# Shaping a minibinder for a LytTR family regulator

The target is a LytTR family transcriptional regulator from Clostridia, or possibly one domain of it. Its site spans an extended N-terminal segment, a short helix, and neighbouring strands and loops. The starting binder has 82 residues and meets this surface with strands and a helix.

Target sequence: MSKIYGSHSDFETKLLCRDEFIKVHRSYIVNMSYIQELGSKELLTYARQKVPISRLLSGQVRDAYMQYLFVEKGMV

Starting binder: GLPKDLIVRREPEKGEIIFYVALEVEDRKGRKRFIHLTATLTRSKSGEQFLSMKVDDEDEEFAEAVRRLKREVRRFIESLLQ

Structure prediction before any mutation:
Amino acid sequence: MSKIYGSHSDFETKLLCRDEFIKVHRSYIVNMSYIQELGSKELLTYARQKVPISRLLSGQVRDAYMQYLFVEKGMV
Amino acid sequence: GLPKDLIVRREPEKGEIIFYVALEVEDRKGRKRFIHLTATLTRSKSGEQFLSMKVDDEDEEFAEAVRRLKREVRRFIESLLQ
């Protein structure tokens, strides 16, 4: 454990300003580049980690992930 | 890229932000697996912030890779606090 310095105000906003991060649950923010599979209730990472997706966010998470894939992968 | 392998969990009731990071490694037999690092950012009642890190594998074979990962994760977290 070591001391770390800096402002902690609005950490979530700073993280989500990066295009690759998305909030999928009240408790979880994930990097979309690491998503191997997006399901309706959970996602799977390339490290075989399962992360829950809240019911209220699932539609917008799917929309954001599809847009991410379109921009990042150049999908037509 | 270590930031792309990042999941952030918030624990607001405990004043914690938890970063889960995966590092892919290859052992001497050529088998690939993940080492999982957990970085916990906490805030004390006095307002001081602390970062602690734990890994799920302390094998000496990967000690330098783990040290590099810890430095990169700390740098990333510091960038979010500035």

All structures and binding changes here are a model's predictions, not observations. Each round mutates the parent, meaning the best design so far, and is judged against it.

## The binder's N-terminal end and the target's N-terminal segment

Round 1. Carrying K4F/R43E, the binder is predicted to interact far more strongly than the parent. Binder K4, in a loop, makes a backbone hydrogen bond to target N31, which F4 only grazes. On the third strand, E43 packs against and hydrogen-bonds to target H8, which R43 hardly reaches. A carboxylate plausibly suits histidine better, though neither mutation is tested alone. Both carry forward.

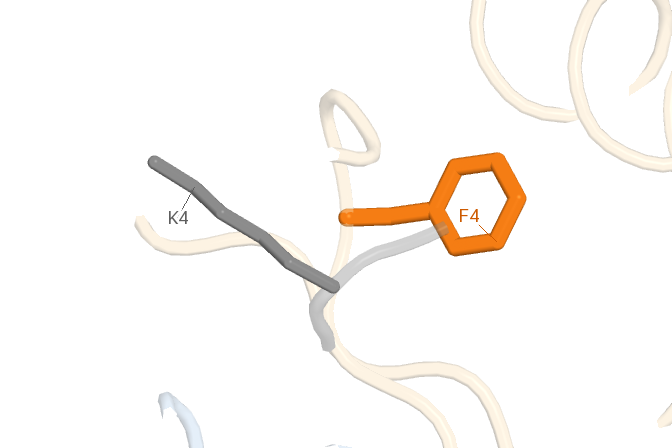
K4F, with the old binder overlaid on the new pose and no target residue near enough to draw; close-ups show old side chains gray, new ones orange and target residues blue. Here and below, any dashes link polar atoms that lie close in one sampled model; only those that persist from model to model count as bonds in the text.

Round 2. Once L81K is made, the predicted interaction is about as strong as before. At the end of the binder's helix, lysine keeps leucine's packing against target I4 and G6 and trades H8 for F11. Its long aliphatic stem may stand in for leucine. The parent stays.

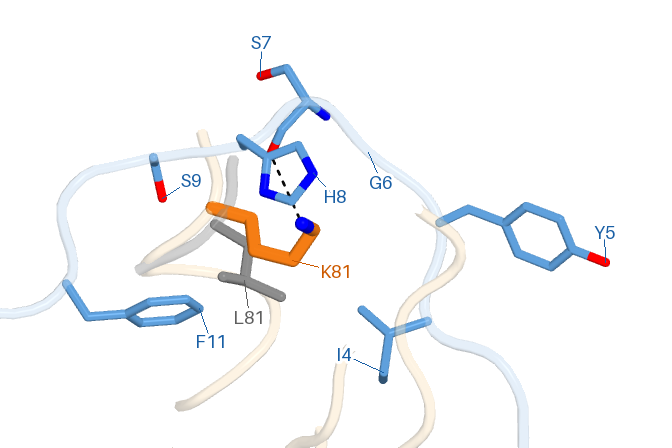
L81K beside target I4, G6, S7, H8 and F11.

Round 3. Compared with the parent, L6W/E48Y shows a large predicted loss of affinity. Binder W6, on the first strand, still rests on target F21. On the fourth strand, Y48 gives up the salt bridge to target K3 and contacts Y5, S9 and F11 instead, while binder Q49 loses its backbone pairing with target I4. This suggests the target's segment has slipped out of register. Neither mutation is kept.

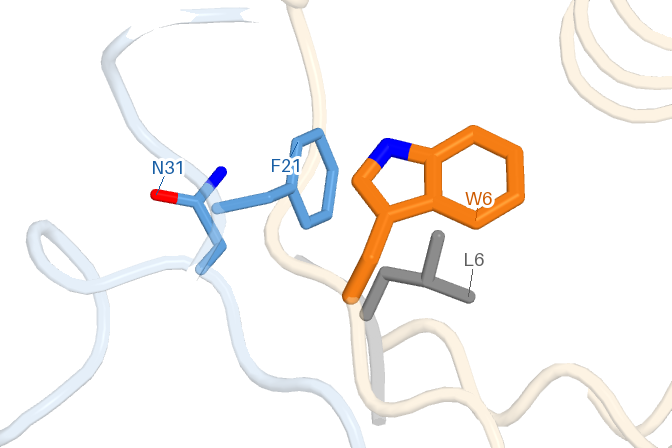
L6W beside target F21 and N31.

Round 4. Q49N is probably tighter than the parent, by prediction. Binder N49 keeps the backbone pairing with target I4 and the hydrogen bond to H8, and restores a bond to the backbone of G6, present at the start but absent in the parent. The shorter amide may fit this loop more neatly. Q49N carries forward.

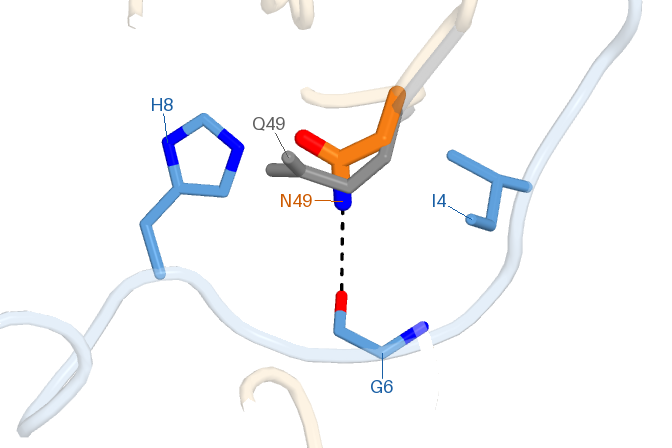
Q49N beside target I4, G6 and H8.

## The first strand and the surfaces around the target's helix

Round 5. The D5E/L80S variant is predicted to bind about as well as the parent. Binder D5, on the first strand, only packs against target Y34; the longer E5 also hydrogen-bonds to T45 and the backbone of A47. Meanwhile, serine at helix position 80 loses leucine's packing on target K14 and L15. A gain and a loss may cancel. Neither is kept.

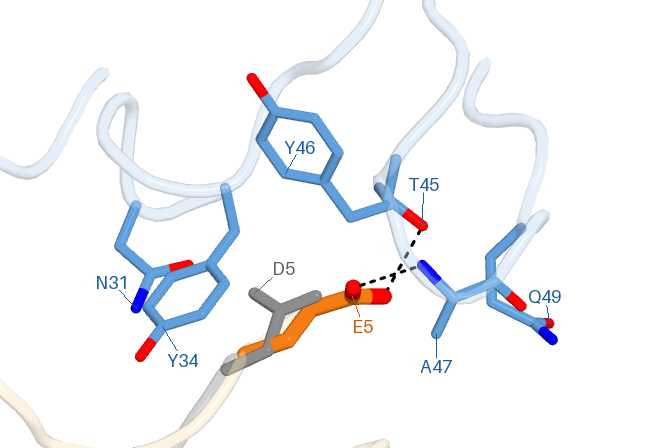
D5E beside target Y34, T45 and A47.

Round 6. Carrying D5Q/I17Y, the binder forms a weaker predicted interaction. Binder Q5 hydrogen-bonds to target T45 and Q49, and Y17, on the second strand, touches target H8 as well as F11. These added contacts do not explain the decline, and both mutations are dropped.

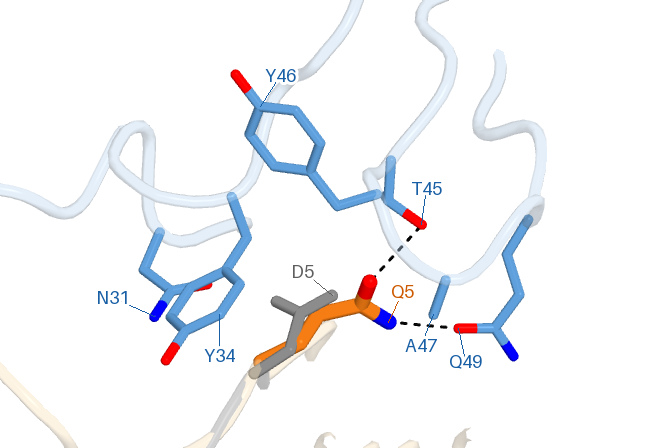
D5Q beside target Y34, T45 and Q49.

Round 7. Once I17K/N49A is made, the modelled interaction is undermined. Binder A49 still pairs with the backbone of target I4 but cannot make asparagine's hydrogen bonds to G6 and H8. Binder K17 retains contact with target F11 while bringing a charge near that ring. Either change could be costly, and the parent stays.

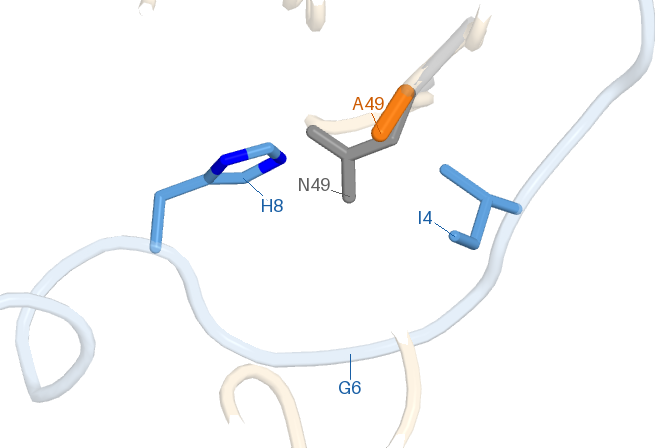
N49A beside target I4, G6 and H8.

Round 8. Relative to the parent, I7V/L81T is predicted to lose affinity. Binder V7, on the first strand, keeps target Y28, V30 and V51 but misses Q49. Binder T81 shifts toward target Y5 and F11, losing I4, H8 and the backbone bond to S7. Threonine may be too short and polar here. Neither is kept.

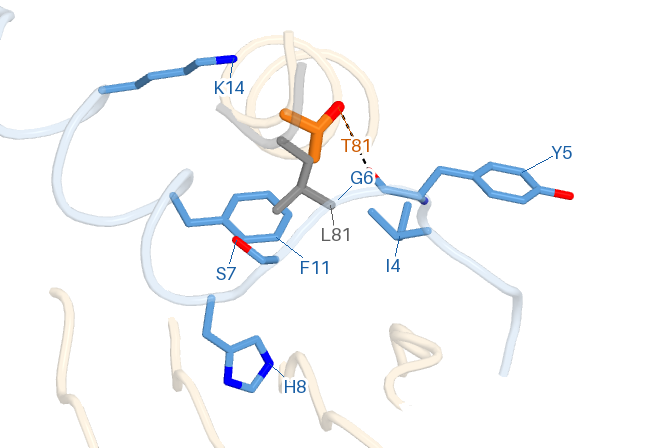
L81T beside target I4, Y5, G6, S7, H8 and F11.

Round 9. D5E/F76L comes out as probably tighter in the model. Binder E5 again reaches target T45 and A47, and the preceding loop gains backbone bonds to target N31 and Y34. In the binder's helix, L76 loses phenylalanine's packing on target L15 and scarcely meets R18. The new contacts point toward E5, now with L80 intact, but F76L may contribute. Both carry forward.

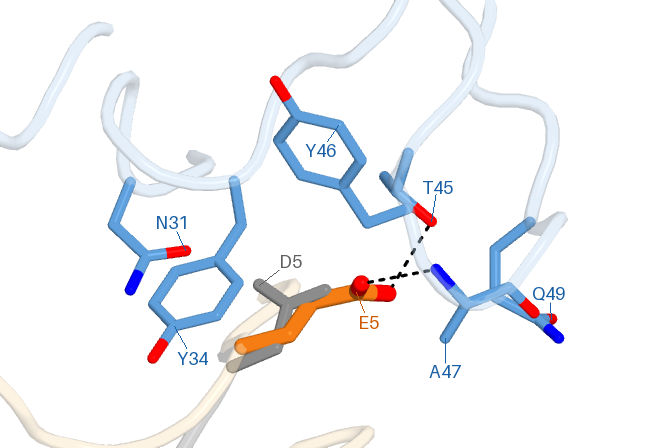
D5E beside target N31, Y34, T45 and A47.

## The rim of the site and the patch around target Y28

Round 10. The F34V/L81I variant is expected to be about as able to bind as the parent. On the binder's third strand, V34 largely gives up phenylalanine's packing on target Y46 and A47, suggesting that contact is dispensable. Binder I81 preserves packing on target I4 and G6 and the backbone bond to S7. The parent stays.

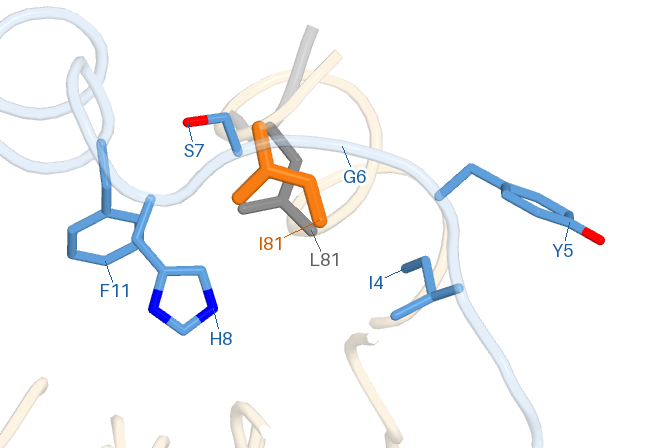
L81I beside target I4, G6, S7 and H8.

Round 11. Carrying E5D/R74A, the binder has a weaker computed interaction. Binder D5, shorter by a methylene, loses target T45 and A47, and nearby backbone bonds to target N31 and Y34 disappear. In the helix, A74 loses arginine's hydrogen bond to target S2 and makes no lasting contact. Both are dropped.

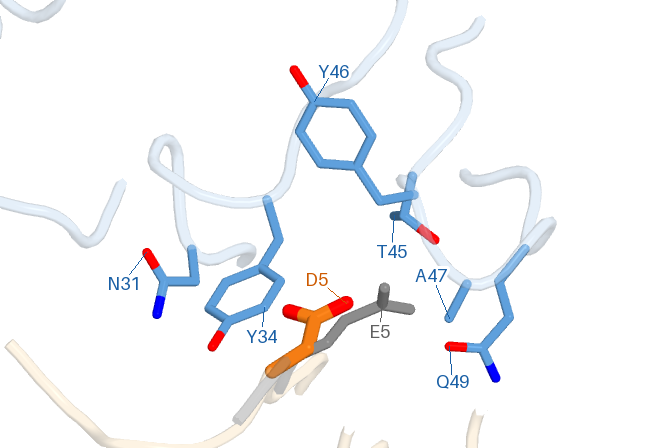
E5D beside target Y34, T45 and A47.

Round 12. Once I7V/Q82M is made, predicted binding is essentially preserved. Binder V7 now covers the same target residues as isoleucine, and the terminal M82 keeps its backbone bond to target K14. Valine thus appears tolerable, casting suspicion on L81T in round 8. The parent stays.

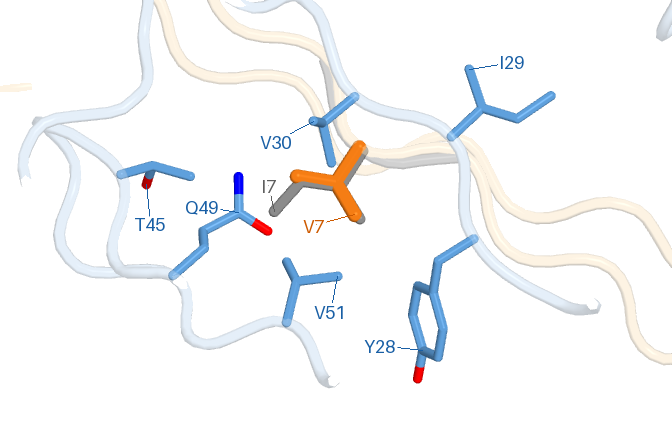
I7V beside target Y28, V30, Q49 and V51.

Round 13. Compared with the parent, R74Q shows no clear change in predicted affinity. Glutamine exchanges the hydrogen bond to target S2 for packing on I4. That bond seems replaceable, which makes E5D the likelier cause in round 11, although alanine offers no substitute contact. R74Q is not kept.

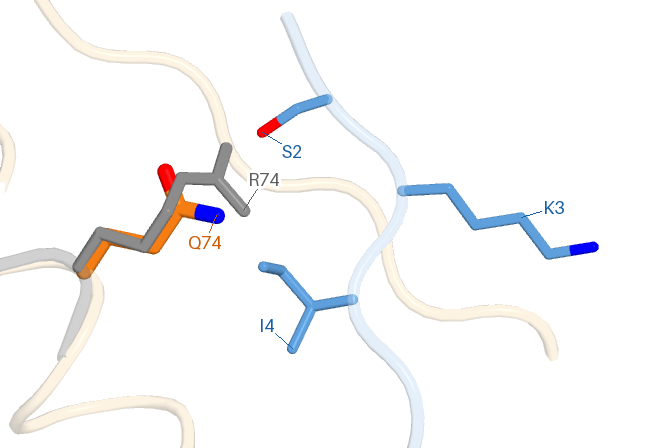
R74Q beside target S2, K3 and I4.

Round 14. I7F/Q82W is probably far looser, according to the model. Binder F7 touches the same target residues as isoleucine, but E5 shifts from target T45 toward Y46, and W82 loses the backbone bond to target K14. The ring at position 7 may crowd the strand, though tryptophan could share responsibility. Neither is kept.

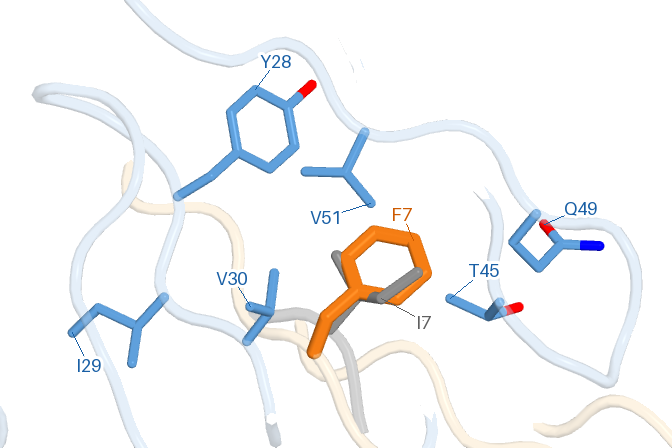
I7F beside target Y28, V30, Q49 and V51.

Round 15. The R9Y variant is predicted to leave the binder about equally able to bind. On the first strand, tyrosine packs against target Y28 as arginine does, and also touches S27. Either flat group can presumably lie against that ring. The parent stays.

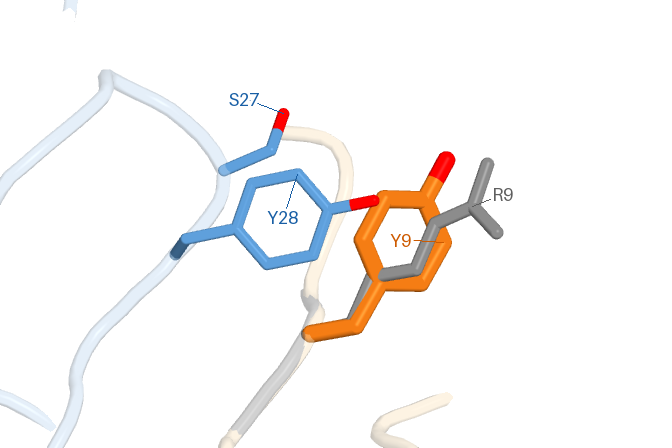
R9Y beside target S27 and Y28.

Round 16. Carrying E5G/L76E, the binder is predicted to interact far more weakly. Binder G5 loses the bonds to target T45 and A47, and the preceding loop loses backbone bonds to target Y34. Glycine may also loosen the strand. Binder E76 gains a salt bridge to target R18, but the pair still fares poorly and is dropped.

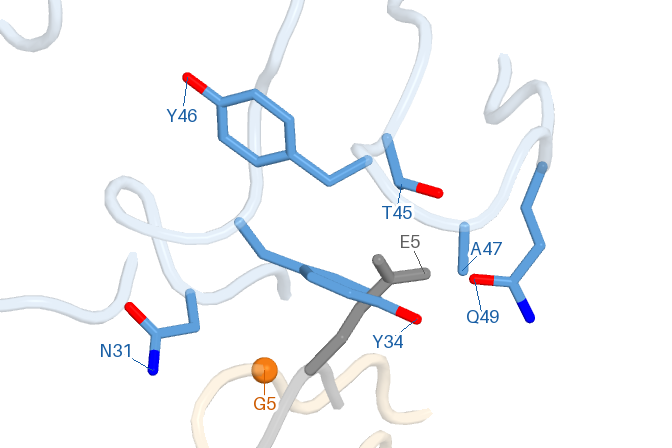
E5G beside target N31, Y34, T45 and A47.

## The whole interface

The best design comes from round 9 and carries K4F/D5E/R43E/Q49N/F76L. It is predicted to bind far better than the start, in a confidently modelled pose.

Final binder: GLPFELIVRREPEKGEIIFYVALEVEDRKGRKRFIHLTATLTESKSGENFLSMKVDDEDEEFAEAVRRLKREVRRLIESLLQ

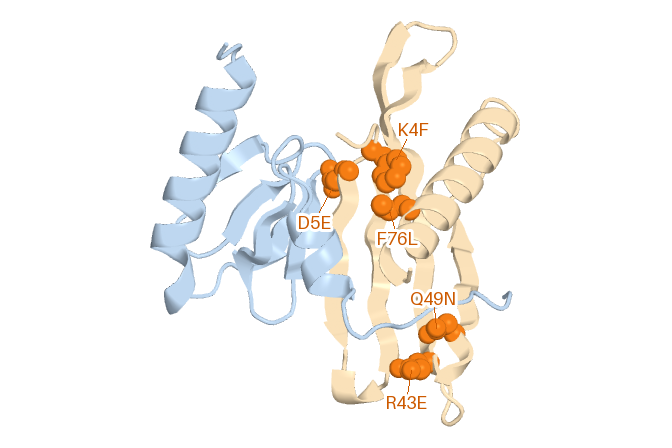
The final complex, with the target pale blue, the binder pale orange and side chains that differ from the start as orange spheres.

The predictions favor a binder that pairs its backbone with the target in two places: binder positions 6, 8 and 10 with target N31, I29 and S27, and binder 49 and 51 with target I4 and S2. Among side chains, they favor glutamate at binder 5, long enough to reach target T45 and A47, and asparagine at 49 for target G6 and H8. They also favor F4 and E43, tested only together.

Hydrophobic packing appears to support these bonds, with a compact branched residue at binder 7 against target Y28, V30 and V51, and isoleucine at 17 and leucine at 80 near target F11. Binder 9, 34, 74 and 81 tolerate some substitution.

The predictions argue against shortening binder 5, removing the amide at 49, adding large rings at 6 or 7, giving up the salt bridge from binder E48 to target K3, and placing threonine at 81. Each of these warnings comes from paired mutations and remains an inference.